The starting design is a 69-residue minibinder that lies against a strand of the endoribonuclease YbeY from Alphaproteobacteria. Every structure and outcome here is a prediction, with no measured affinity behind it.

Target: MDDDQVCSITGGDARVVIDLALADPAWLEDIPDAASTVERACLAALDKACRGPGLAVSLVLSDDDRVRRLNREWRTIDNATNVLSFPAIECRAGELPVPQPGLPADTAIELGDVVLARETVLREARDGAIPDEHHLSHLVVHGCLHLLGYDHEDEVGAETMEALERRVLDGLGIPDPYA

Starting binder: MRAEEAVREVLREHGLNPDVPIVVKLEYARVLSARLEERGPYMVVEKYLLSDEGEPHIVFVYIPKEDLR

Predicted structure:
């Protein structure tokens, strides 16, 4: 019973803010439930990964062109352009985010931004024969865990992050994306 | 209207305590619509708004029910 306890915001004692920017309105044409899909995936990731403080996340439903420009301007690594994460604070995986000094004690902690590239996300789902909503949910969870300090830089970190992603997605009824 | 005040206004309209601490990143926005939903231990305010640059946003604010009574 105690070993299932991870960070839970749905326990009703902390405020959560999810700001979803529709930078590319074509998302709603391609995935009519995109907004609720992103909201639920984000909340599930925060709930599973972080216990205690109120949190705020910004999600941007964008396009490939804007994501590629952001990737060149702000990151030197030429990696996949399906999702980018821009942390507003330094977090370490498994540790509570630290509030910014000078803000009221009950202020939600701004974690940062997750930006999604519509065309790439849809193409990957199609290529992998994965429902669009499942792939979108996975990438949102992935981006949110990056904001919380998880990464894939070594084998232990990658295994830890992937295991948490599987647990979050299982709670959403989404099959293991790493199988 | 500030996005934060739009949340308080929705709470007042439903007879709930509006004096909870709420901070929303987007301070200046035109609120197009808002609705209130109950989800377990939370009341959730869902706001459709435009930023100062005209970009559409949907903002979800999860507020513990205990804070609203």
């Amino acid at each position: 019973m105690d070993d299932d306890q991870v960070c839970s915001i749905t326990g009703g004692d902390a405020r959560v803010v999810i700001d979803l920017a529709l930078a590319d309105p074509a998302w709603l044409e391609d995935i009519p439930d995109a907004a609720s899909t992103v909201e639920r995936a984000c909340l599930a990731a925060l709930d599973k990964a972080c216990r205690g403080p109120g949190l705020a996340v910004s999600l941007v439903l964008s396009d490939d062109d804007r994501v590629r420009r952001l990737n060149r301007e702000w990151r030197t690594i030429d990696n996949a352009t399906n999702v980018l994460s821009f942390p507003a604070i330094e977090c370490r995986a498994g540790e509570l985010p630290v509030p910014q000094p000078g803000l009221p004690a009950d202020t939600a902690i701004e974690l940062g931004d997750v930006v999604l590239a519509r065309e790439t996300v849809l193409r990957e789902a199609r290529d992998g024969a994965i429902p669009d909503e499942h792939h979108l949910s996975h990438l949102v969870v992935h981006g949110c865990l990056h904001l919380l300090g998880y990464d894939h830089e070594d084998e232990v970190g990658a295994e830890t992050m992937e295991a948490l992603e599987r647990r979050v997605l299982d709670g959403l009824g989404i099959p293991d994306p790493y199988a | 209207m500030r996005a934060e005040e739009a949340v308080r206004e929705v709470l007042r309209e439903h007879g709930l305590n509006p004096d909870v601490p709420i901070v929303v990143k987007l301070e200046y926005a035109r609120v197009l619509s808002a609705r209130l939903e109950e989800r377990g231990p939370y009341m959730v305010v869902e706001k459709y708004l435009l930023s100062d640059e005209g970009e559409p946003h949907i903002v979800f604010v999860y507020i513990p029910k205990e804070d609203l009574r």

The binder's third strand pairs with the target through backbone hydrogen bonds, joining binder P56, I58, F60 and Y62 to target L22, L20, I18 and V16. Nearby, a binder loop carrying P21, V23 and K25 meets target R15, D106, T107, E110 and D113. Each round tests swaps on the baseline, the best design so far.

## Round 1: Loop and strand

Problem: Binder P21 touches target R15 and D106, while binder I58 pairs with target L20. What does P21R+I58L do?

Solution: It ranks better and becomes the baseline. R21 forms a salt bridge with target D106, and L58 keeps its pairing while adding contact with target L22. Either could explain the gain.

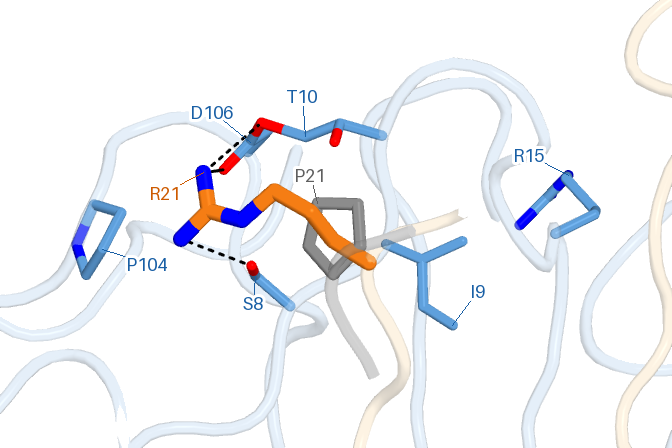
P21R near target R15, P104 and D106, with the old side chain gray, the new one orange and target residues blue. These views use one predicted model apiece and draw its polar contacts as dashes; the text counts only contacts that most of the models share.

## Round 2: A strand proline

Problem: Binder P56 rests against target L22 and shares a backbone hydrogen bond with it. How does P56L fare?

Solution: The design ranks lower. Leucine keeps those contacts, but the binder shifts and its K25 loses a salt bridge to target E110. Proline's rigidity may help position the strand.

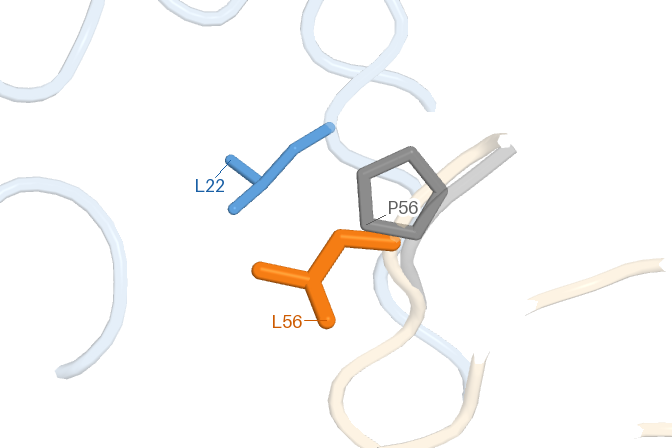
P56L beside target L22.

## Round 3: Neighboring phenylalanines

Problem: Binder H57 hydrogen-bonds to target D19 and touches A21; binder L58 meets target L20 and L22. What follows from H57F+L58F?

Solution: This pair ranks far worse, and the binder cannot be placed reliably. Losing histidine's polar ring or crowding the strand could be responsible.

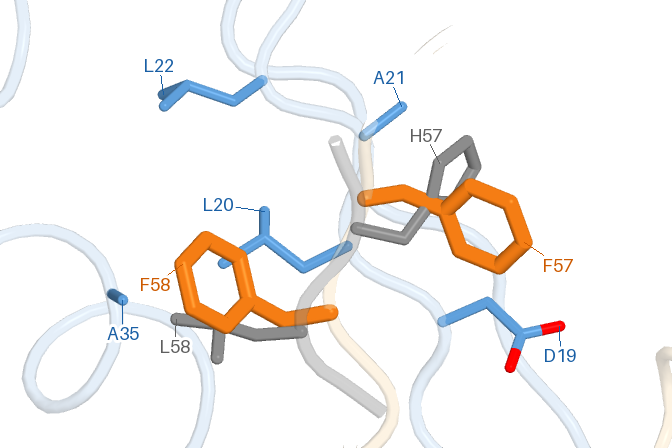
H57F+L58F with target D19, L20, A21 and L22.

## Round 4: Positions 26 and 47

Problem: Binder L26 only grazes target D19, and binder K47 has no lasting target contact. Does L26P+K47I matter?

Solution: It is predicted to bind far more tightly, and both swaps join the baseline. Neither new residue consistently touches the target, so contacts don't explain this. Proline might stiffen the loop, or isoleucine might stabilize the binder's second strand.

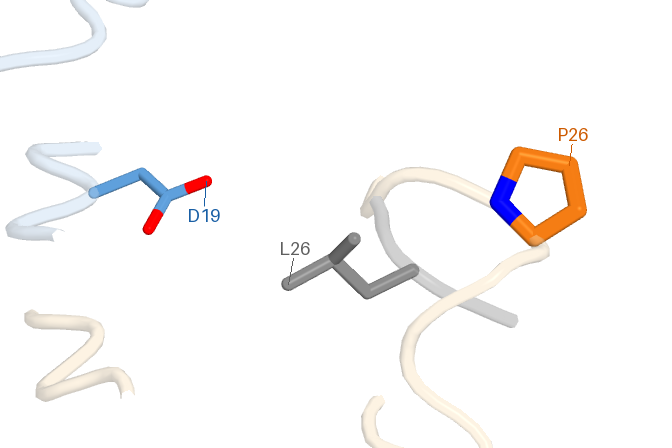
L26P near target D19.

## Round 5: Adding a hydroxyl

Problem: Binder I22 sits in the loop, just brushing target R15. What happens with I22T?

Solution: The ranking is about the same, so the baseline stands. Threonine makes no consistent target contact, suggesting this side chain contributes little.

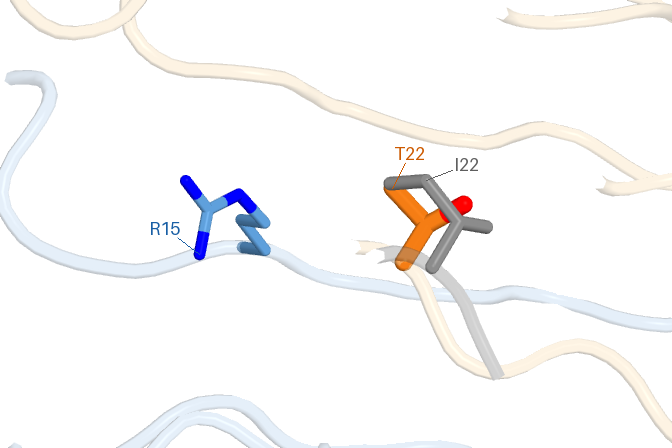
I22T near target R15.

## Round 6: Reversing a charge

Problem: Binder R21 forms a salt bridge with target D106, touches P104 and hydrogen-bonds to R15 through its backbone. How does R21E compare?

Solution: It ranks roughly level, and R21 stays. Glutamate gives up target D106 but retains the other contacts, so the salt bridge appears dispensable.

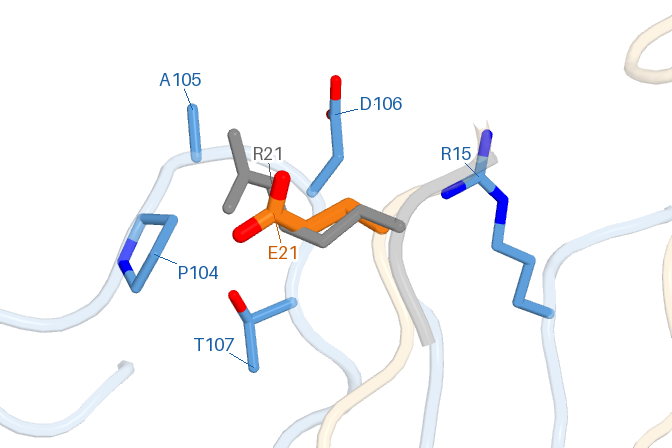
R21E among target R15, P104 and D106.

## Round 7: Similar shapes

Problem: Binder E55 touches target A23 and forms a salt bridge with R66; binder V59 lies against target D19. What does E55Q+V59I change?

Solution: The ranking hardly moves, and neither swap is kept. Contacts with target A23 and D19 persist, while the salt bridge disappears. That bridge may matter little, unless the swaps offset each other.

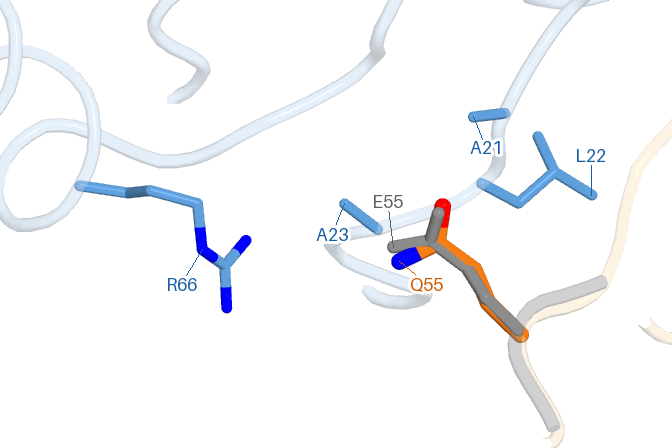
E55Q near target A23 and R66.

## Round 8: An amide on the strand

Problem: Binder V59 presents a nonpolar side chain to the acidic target D19. What comes of V59N?

Solution: The swap is computed to be unfavorable. Asparagine gains a hydrogen bond to target D19, and the pose shifts. Valine and isoleucine suit strands better than asparagine does, which may outweigh the new bond.

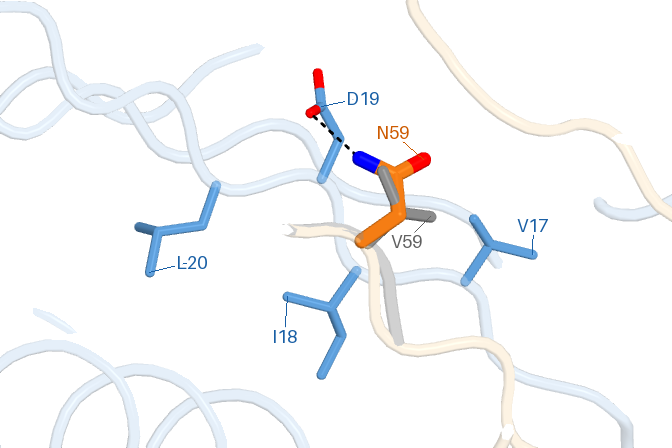
V59N alongside target V17 through L20.

## Round 9: Changing rings

Problem: Binder R21 meets target R15, P104 and D106, and binder H57 hydrogen-bonds to target D19. Where does R21H+H57W land?

Solution: It ranks far lower. H21 finds a backbone partner in target A108, while W57 covers target D19 through A21 without the hydrogen bond. The binder moves, and its E55, P56 and V59 lose packing contacts. As in round 3, replacing H57 is a suspect, though neither round isolates it.

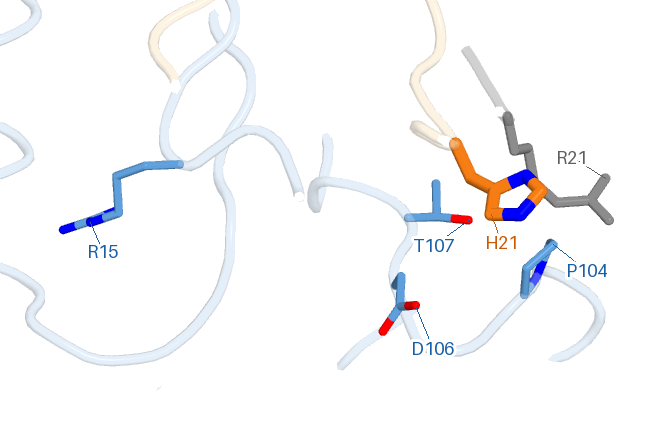
R21H near target R15, P104, D106 and T107.

## Round 10: The loop between strands

Problem: Binder P41 makes no regular contact with the target. What is the effect of P41G?

Solution: The result is essentially a tie, leaving the baseline unchanged. Glycine also stays off the target, though binder H57 gains contact with target L20. This loop seems to tolerate flexibility.

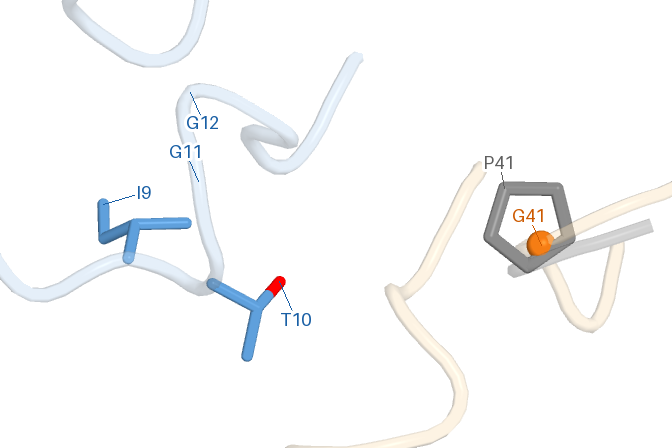
P41G with target I9 through G12.

## Round 11: Aliphatic side chains

Problem: In the current baseline, binder K25 only skims target D19. Binder F60 pairs with target I18 and leans on both I18 and E39. How does K25L+F60V perform?

Solution: It is predicted to bind more weakly. The pose shifts, with L25 still only skimming the target. V60 keeps the backbone bond but loses packing against target I18. Valine may be too short, although removing the lysine could also contribute.

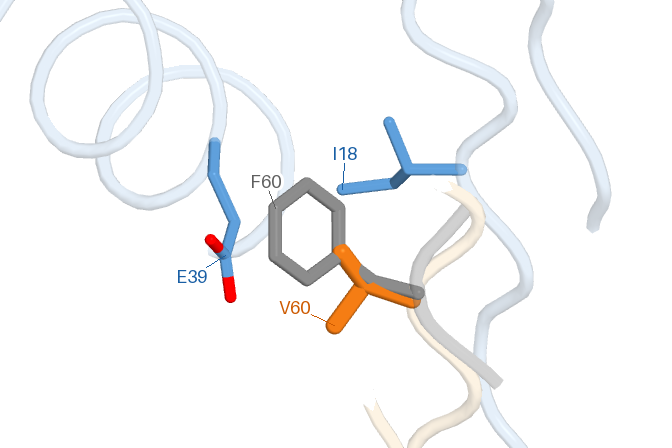
F60V beside target I18 and E39.

## Round 12: Position 16

Problem: Binder L16 has no persistent partner on the target. Does L16F make a difference?

Solution: It ranks higher and is carried forward. F16 only brushes target G11 and G12, but the binder resettles: its N17 hydrogen-bonds to target D13, and its V23 meets target A56 and E110. The benefit is probably indirect, and comes despite losing the salt bridge to target D106.

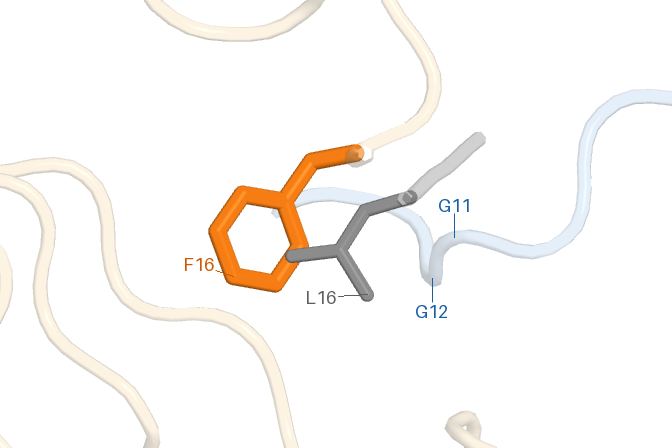
L16F near target G11 and G12, with the old binder laid onto the new pose.

## Round 13: Revisiting position 26

Problem: Binder P26 now makes glancing contact with target D19. What does P26G bring?

Solution: It ranks worse. Glycine has no stable target contact, and the loop trades partners, regaining the salt bridge to target D106 but losing contacts with target D13 and A56. This fits the idea that proline holds the loop in a useful shape.

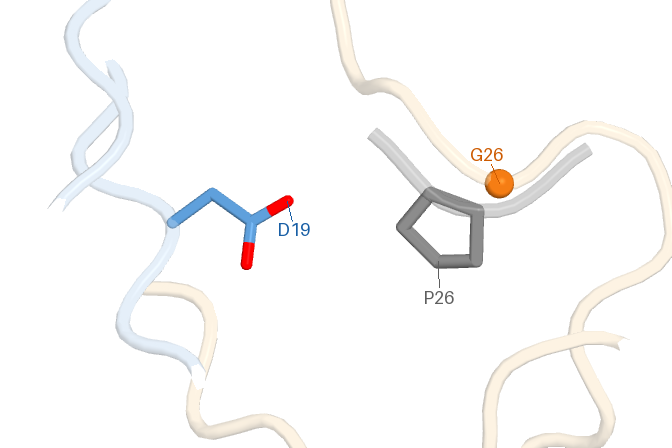
P26G near target D19.

## Round 14: A charge in the tail

Problem: Binder D67 lightly touches target G11, G12 and D13. How does D67L turn out?

Solution: Predicted binding is weaker. Leucine settles against target D13, but binder N17 and V20 lose their contacts with that residue, and binder I63 leaves target G12. The nonpolar side chain may disturb this polar patch.

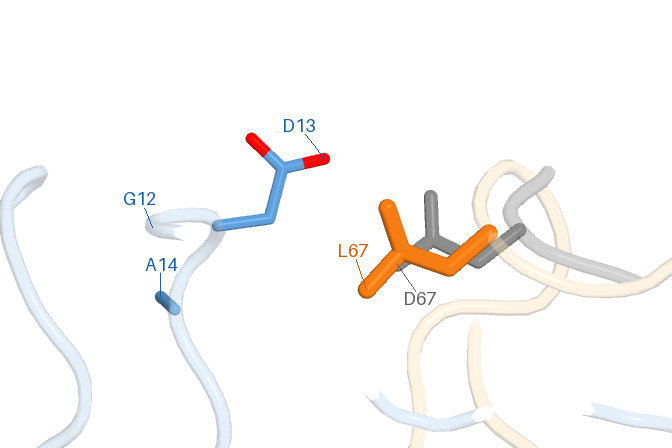
D67L beside target G12, D13 and A14.

## Round 15: Length and branching

Problem: Binder I63 lies against target G12 and D13, and binder L68 against target G11. What results from I63V+L68I?

Solution: The pair is computed to be unfavorable. Neither replacement stays in contact with the target, and binder N17 and V23 lose contacts too. Reach and branching seem to matter here, though the two effects can't be separated.

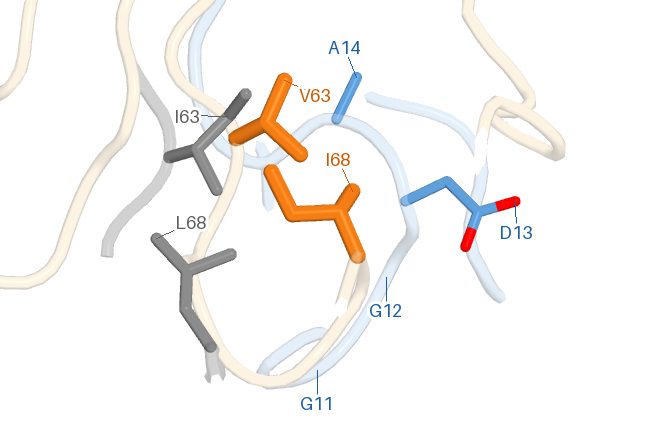
I63V+L68I with target G11 through A14.

## The resulting design

The best design comes from round 12. It carries L16F+P21R+L26P+K47I+I58L and ranks far better than the start, with a confidently predicted interface.

Final binder: MRAEEAVREVLREHGFNPDVRIVVKPEYARVLSARLEERGPYMVVEIYLLSDEGEPHLVFVYIPKEDLR

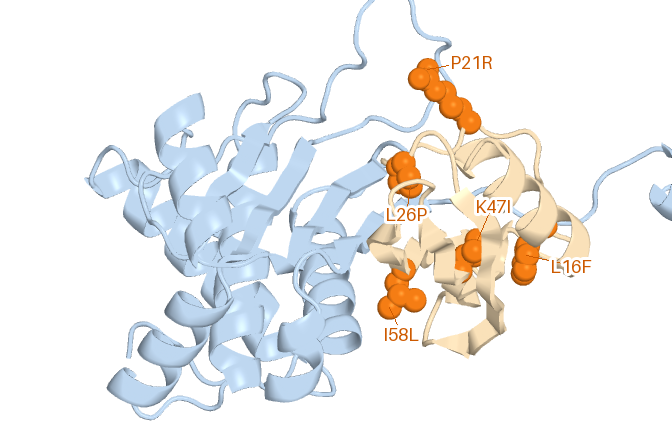
The final complex, with the target pale blue, the binder pale orange and the changed side chains as orange spheres.

## What YbeY wants from a binder

The predictions favor a binder strand, spanning positions 56 to 62, paired with target R15 to L22. Along it, they favor proline at 56, histidine at 57 to hydrogen-bond with target D19, an aliphatic residue such as leucine at 58, and valine or isoleucine at 59. Aromatic F60 and Y62 cover hydrophobic target residues including V16, I18 and L43, while binder I63 and L68 reach the target's G11 to D13 loop.

Residues with little direct contact also count: the predictions favor binder F16 and P26, probably for how they shape the loop. Binder I47 accompanies the large gain but is never tested alone. Salt bridges from binder positions 21 and 55 look optional.

On the binder, the predictions argue against leucine at 56 or 67, asparagine at 59 and glycine at 26. Paired swaps suggest, less firmly, avoiding larger aromatics at 57 and 58 and shorter side chains at 60 and 63.